Designing a minibinder against a DUF6545 domain-containing protein

The target was a DUF6545 domain-containing protein from Amaricoccus sp.

Target sequence: MRLLQDLIRVPHHERTRPLNPESRALLVEIEAALSTSLIPATALEIRDAMLGLLSHYPTRAMSTSERASVARDWLTDLAAVPADIIAAACQEWRRRPNAFAPTPGHLLEPIGPVLAARRFQHRMASEWLAAQDRVANEDKRKDVGA

Starting binder sequence: MSKELKILRYLADYIERFFYQIVTGLTPSIANASGPLKERFKKILKKAEKIFEADKKYYEGAEKELEK

Predicted structure:
Amino acid sequence: MRLLQDLIRVPHHERTRPLNPESRALLVEIEAALSTSLIPATALEIRDAMLGLLSHYPTRAMSTSERASVARDWLTDLAAVPADIIAAACQEWRRRPNAFAPTPGHLLEPIGPVLAARRFQHRMASEWLAAQDRVANEDKRKDVGA
Amino acid sequence: MSKELKILRYLADYIERFFYQIVTGLTPSIANASGPLKERFKKILKKAEKIFEADKKYYEGAEKELEK
């Protein structure tokens, strides 16, 4: 329902309200899943995505040195990107009626917003949990200092 | 307004805000995810839906009792 965005302007202090135990446990699961989802692709995963995608397109003859340089550029440019985001970008490209193979930049353009959104979601979950922990620790310390 | 009614209103607002954070955090990631990661996010959303429905029923029932 689109009304949620109009109804929710949650101030930062609302994040310190105690969550019930089930809701807090779920937030922990969300943070952990998002953290795992941000692990970058391995070099093997990037290479496999590159080779699988480029096999659909005409290629010019390349020397061994040129092929190595292209592979290094793909590994470098996609080094911070999770494998599922790379796979989705490759899928989007091959479904276009294109006559040419993409450069890394063609993939990075749609990848950028997706990765930024996932990073933002993870930061929100992490900051919410940290706010919960700060309130709990302050309450414990007040009992000692009184 | 009674103290009990203020507490129920606070808890209802809390459910909506927590649900909004979960939905905005997971829905786009599910659309792009695949394999085990997608199933993990789907499982989390199912747990969230169950928690919200149970809490919503409880607070709606408590609110009706207070209005008697």

Every structure and outcome here reflects how a prediction model saw the interface, and none was measured at the bench.

The first mutant, Q21M, was favored by the calculation and became the baseline. Gln21, in the binder's first helix, had only grazed target Met124, whereas methionine lay against both Met124 and Trp128. A flexible, nonpolar side chain probably suited that greasy patch better than an amide. Binder Tyr14 also gained hydrogen bonds to the backbone of target Glu14 and Arg17.

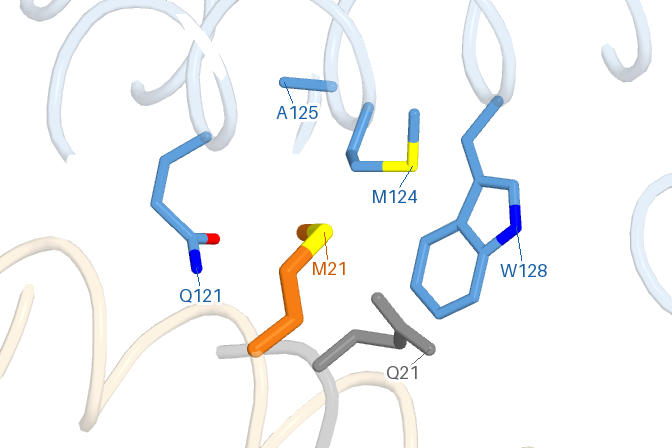
Q21M near target Met124 and Trp128, with the old side chain gray, the new one orange and target residues blue. In every panel, a dashed line is a polar contact in that particular model; the description keeps to bonds found in a majority of the models.

I7G, F18L and R40L together were inferior by the score. The pose shifted, and Gly7 lost isoleucine's contact with target Leu7. Phe18 had spanned target Leu19, Leu27 and Trp128, but leucine reached only the tryptophan. In the second helix, Leu40 stayed against target Ala33 without arginine's hydrogen bond to Thr36. Any of these losses could have mattered.

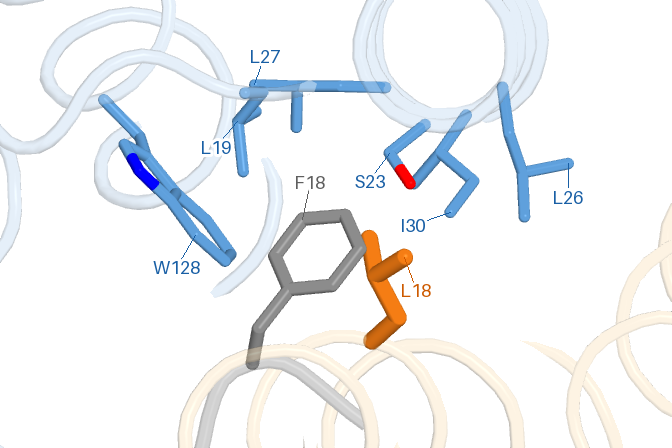
F18L among target Leu19, Leu27 and Trp128.

The calculation disfavored the combination of R17A, D55L, Y58H and E65S. Ala17 exchanged a salt bridge with target Glu14 for contact with Leu7. Leu55 could not reproduce aspartate's salt bridge to target Arg2 or its hydrogen bond to Asn20, and His58 lost tyrosine's hold on target Arg2, Leu3 and Asp6. Position 65 made no lasting contact either way. Much polar bonding vanished at once, so no single change could be blamed.

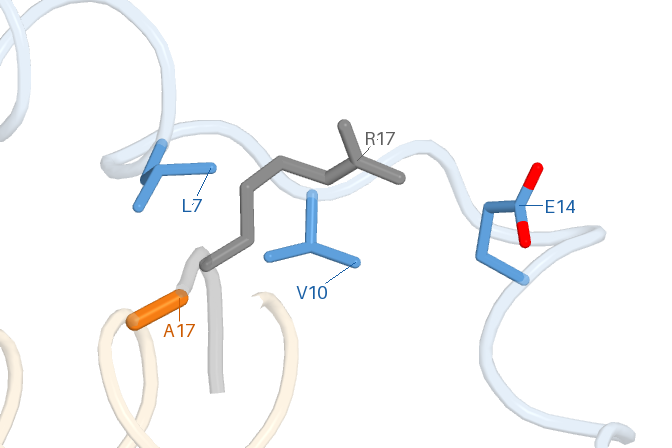
R17A with target Leu7, Val10 and Glu14.

A48V was far inferior by the score, and the model could no longer place the binder reliably. Ala48, in the second helix, had just brushed target Leu26. That light contact explained little, but the position may have lacked room for a larger side chain.

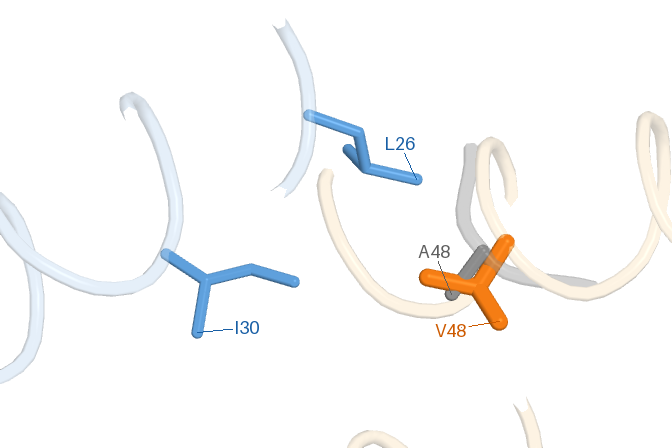
A48V beside target Leu26 and Ile30.

A33K was strongly disfavored, again leaving the binding mode uncertain. Binder Ala33 sat in the loop between the helices, at the edge of target Asp84. Lysine might have been expected to pair with that acid, but any such benefit was apparently outweighed, perhaps because the turn accommodated a long side chain poorly.

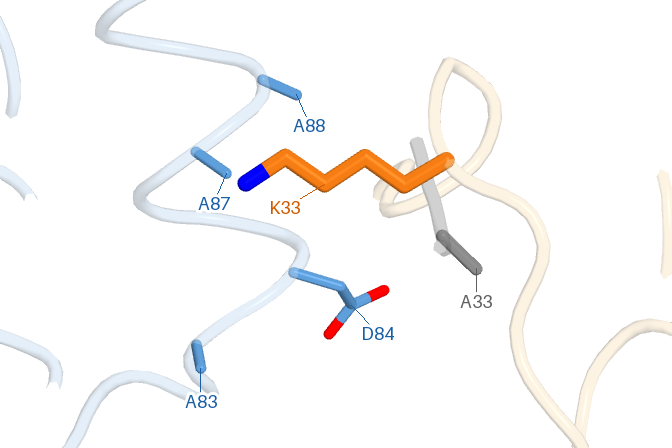
A33K, laid onto the earlier design's pose, near target Asp84.

The mutant carrying R40K and Y58K was inferior to the baseline by the score. Lys40 preserved the charge and the contact with target Ala33, but not the hydrogen bond to Thr36. Lys58, like histidine before it, replaced none of tyrosine's interactions near the target's N-terminus. Both changes removed hydrogen bonds, a plausible source of the decline.

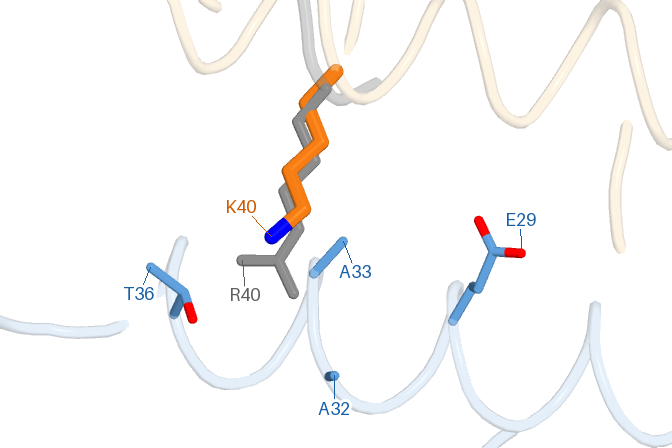
R40K near target Ala33 and Thr36.

On its own, D55S was disfavored by the calculation. Serine, short and uncharged, gave up the salt bridge to target Arg2 and only skimmed Asn20, to which aspartate had hydrogen-bonded. Binder Arg17 also lost its pairing with target Glu14. The carboxylate seemed useful on this polar surface, where neither leucine nor serine had taken over its bonds.

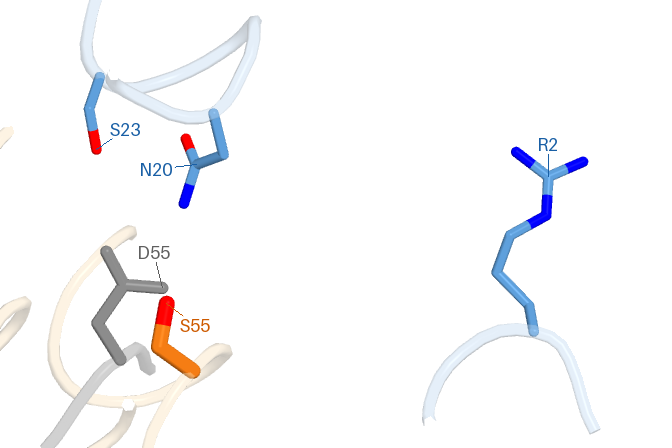
D55S with target Arg2, Asn20 and Ser23.

With A48Y the design was far inferior by the score, and no dependable complex emerged. Two quite different replacements for the alanine near target Leu26 had now fared alike. Both added bulk, which suggested crowding, either against the target or between the binder's own helices.

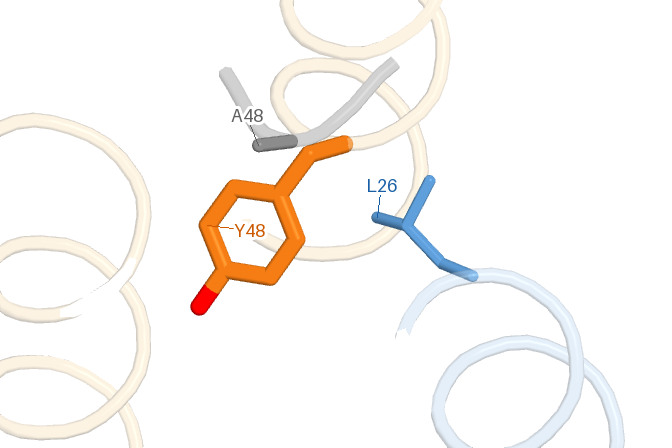
A48Y next to target Leu26.

Y14W, R17K and I44M were jointly disfavored, and the binder's position became uncertain. Tyr14 had nestled among target Glu14, Arg17, Leu19 and Trp128 while hydrogen-bonding to the target backbone; tryptophan is larger and lacks its hydroxyl. Binder Arg17 had paired with target Glu14, and Ile44 had rested on target Glu29 and Ile30. Without a trustworthy pose, the effects could not be separated.

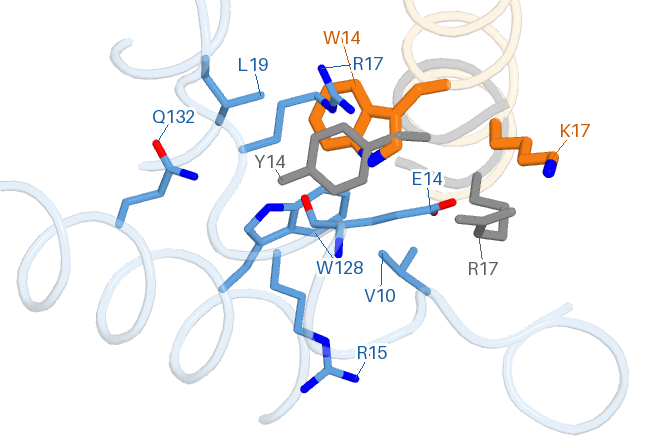
Y14W and R17K near target Glu14, Arg17, Leu19 and Trp128.

The calculation favored Y10D with L11Q, and this mutant became the baseline. Tyr10 had hardly met target Glu14, while Asp10 hydrogen-bonded through its backbone to target Arg17. Leu11 had leaned on target Asp6 and Arg17; glutamine instead bonded to the backbone of Pro18. Binder Tyr14 added a hydrogen bond to target Gln132. Polar residues seemed a better match for this loop's exposed backbone and charges, although the credit belonged to the pair.

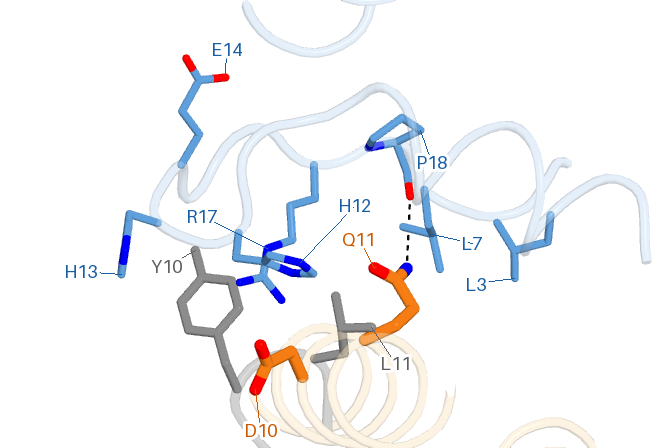
Y10D and L11Q near target Glu14, Arg17 and Pro18.

The next mutant combined L26Y, A33E and L37F and was far inferior by the score, with no convincing placement on the target. Binder Leu26 had made no persistent contact, Ala33 had bordered target Asp84, and Leu37 had lain against target Ser37. All three changes added bulk in or around the turn. Since position 33 had now fared badly with either charge, size or loop geometry looked a likelier problem than charge alone.

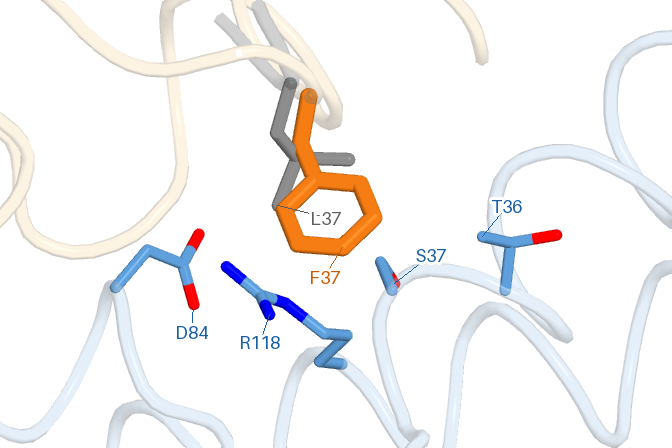
L37F near target Thr36, Ser37, Asp84 and Arg118.

I15E proved superior by the score and was carried forward. Isoleucine had made only glancing contact with target Leu19. Glutamate hydrogen-bonded to the backbone and side chain of target Asn20 and to Ser23, where a loop leads into a helix. Such sites offer free hydrogen-bond donors, which probably explained the benefit of a carboxylate. Binder Tyr59 also bonded to target Asn20, while Asp55 let go of it.

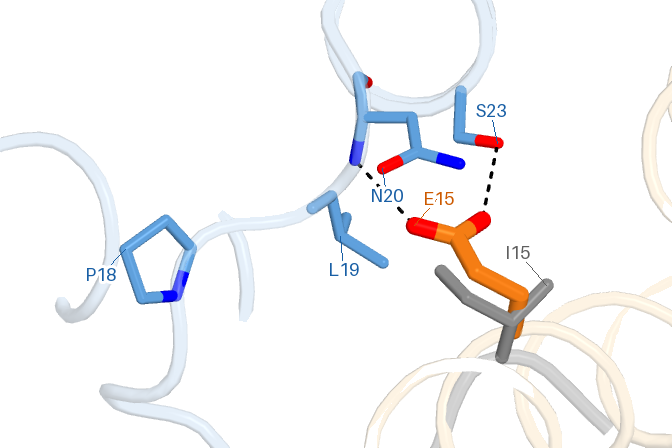
I15E beside target Leu19, Asn20 and Ser23.

S29L, S34G and I51L were favored as a group and gave the next baseline. Leu29, near the end of the first helix, settled against target Arg118 and Gln121, which serine had scarcely reached; the long stems of such polar residues can offer nonpolar surface. In the loop, Gly34 turned a marginal contact with target Asp84 into a backbone hydrogen bond, perhaps through glycine's conformational freedom. Leu51 kept isoleucine's contact with target Glu22 but lost Leu26. Binder Gln11 gained a bond to target Asn20.

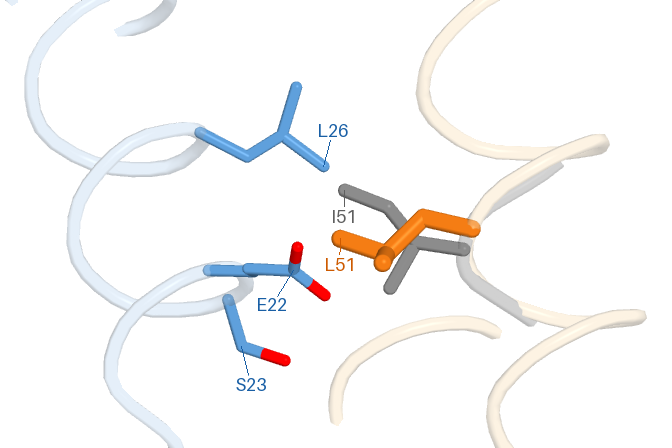
I51L with target Glu22, Ser23 and Leu26.

F19Y left the score essentially unchanged and was not kept. Phenylalanine had lightly touched target Ser23 and Leu26, whereas tyrosine fitted against both and hydrogen-bonded to the serine. However, binder Gln11 lost its bonds to target Arg17 and Asn20, so gains and losses may have cancelled.

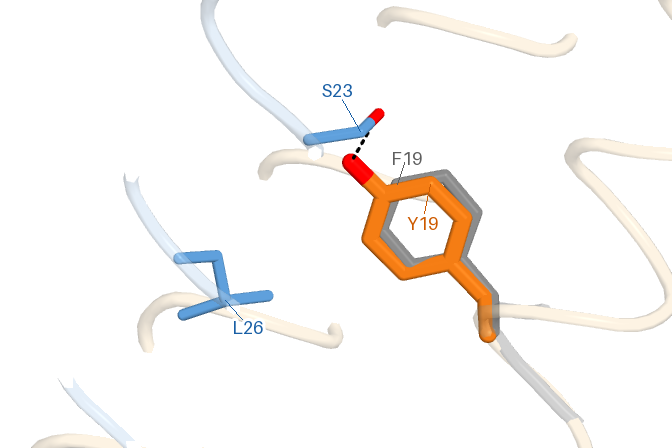
F19Y beside target Ser23 and Leu26.

The calculation strongly disfavored I22L with A33Q. Leu22 contacted target Leu26 in place of Ile30. Gln33 reached target Asp84 and hydrogen-bonded to it, but binder Gly34 lost its own bond to that residue, Asn32 left target Val114, and Gln11 released target Asn20. The new bond may have come at the expense of the turn's fit, consistent with the earlier changes at 33, though I22L could also have contributed.

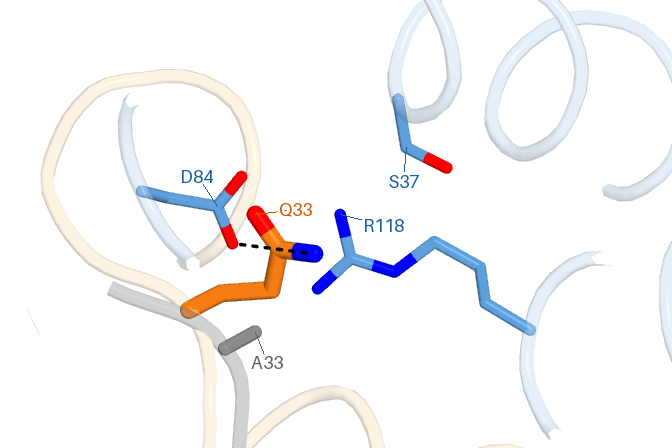
A33Q near target Ser37, Asp84 and Arg118.

A mutant bearing E15M, F19L, L37G and F41Y was far inferior by the score. Met15 surrendered glutamate's hydrogen bonds to target Asn20 and Ser23, and binder Gln11 and Tyr59 lost Asn20 too. Leu19 remained peripheral, while Gly37 lost contact with target Ser37. Tyr41 bonded to target Ser37 and the Ala33 backbone but lacked phenylalanine's contact with Leu34. Given the result with I15E, dismantling the network around target Asn20 was a likely contributor.

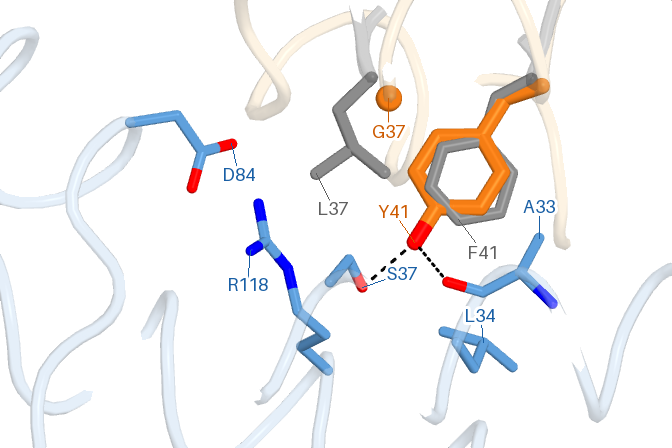
F41Y and L37G near target Ala33, Leu34 and Ser37.

Q11R, F18I and R40K, made together, were disfavored by the calculation. Arg11 retained none of glutamine's bonds to target Arg17, Pro18 and Asn20, possibly repelled by the target arginine. Ile18 held target Leu19 and Trp128 but lost Ser23 and, as leucine had, Leu27. Lys40 still rested on target Ala33. Binder Tyr14 also parted from target Trp128, and a new salt bridge between binder Asp10 and target Arg17 evidently did not compensate.

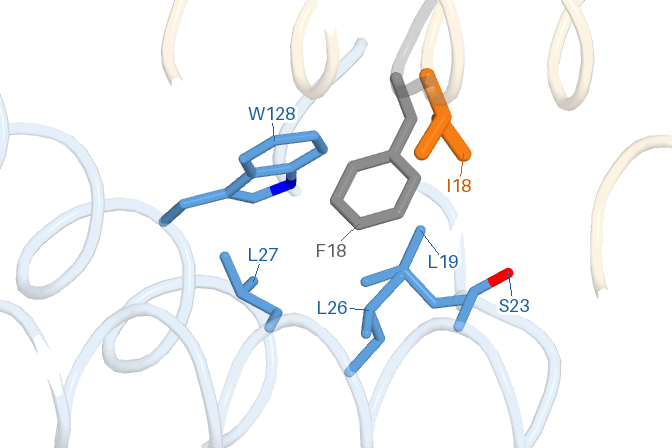
F18I among target Leu19, Ser23, Leu27 and Trp128.

The set M1S, R17G, Y20H and L37T was superior by the score and became the baseline. Position 1 stayed clear of the target. Gly17 gave up arginine's contacts with target Ile8, Arg9 and Glu14, showing that the salt bridge was dispensable in this setting. His20 lay against target Leu7 and Arg9, where tyrosine had met Ile8, and Thr37 touched target Ser37 more lightly than leucine had. Meanwhile binder Glu16 formed a salt bridge with target Arg9, and Tyr14 engaged target Arg15. Smaller side chains may have let the target loop settle differently, but no change was tested alone.

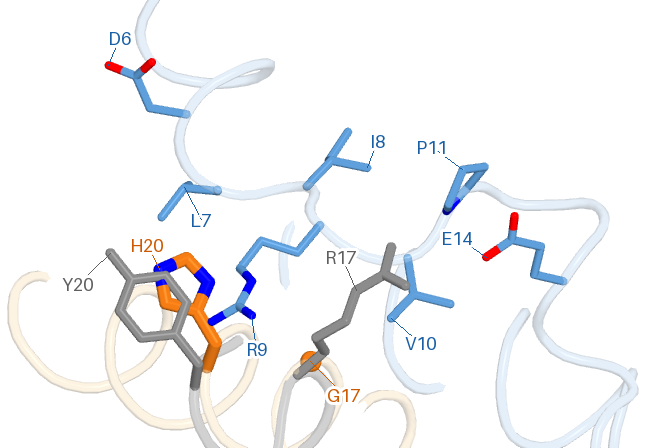
R17G and Y20H beside target Leu7, Ile8, Arg9 and Glu14.

That mutant was the best of the run, far superior to the start by the score and with a confidently predicted interface. It carried M1S, Y10D, L11Q, I15E, R17G, Y20H, Q21M, S29L, S34G, L37T and I51L.

Final binder sequence: SSKELKILRDQADYEEGFFHMIVTGLTPLIANAGGPTKERFKKILKKAEKLFEADKKYYEGAEKELEK

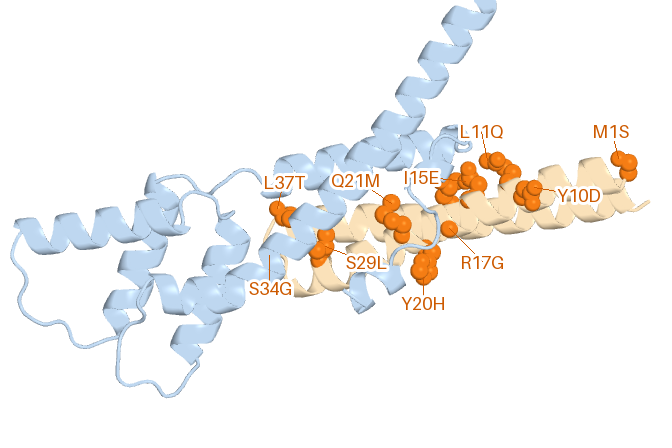
The final complex, with the target pale blue, the binder pale orange and side chains that differ from the start as orange spheres.

For this target, the predictions favored a nonpolar center on the binder's first helix: Phe18 reaching target Leu19, Leu27 and Trp128, Met21 on Trp128, Ile22 on Leu26 and Ile30, and Leu29 along Arg118 and Gln121. Beside it they favored polar partners for the target's long loop: Tyr14 and Gln11 bonding to its backbone, Glu16 pairing with Arg9, and Glu15, Asp55 and Tyr59 gathered around Asn20. From the second helix, Phe41 and Ile44 covered the target helix from Glu29 to Ser37, with Lys47 pairing with Glu29. The clearest single gains came from methionine at binder position 21 and glutamate at 15.

The predictions argued against enlarging binder Ala33 or Ala48 and against stripping the carboxylate from position 55. Less directly, they discouraged aliphatic replacements for Phe18 and disruption of the bonds around target Asn20. An added hydrogen bond was no assurance of progress when established contacts were lost with it.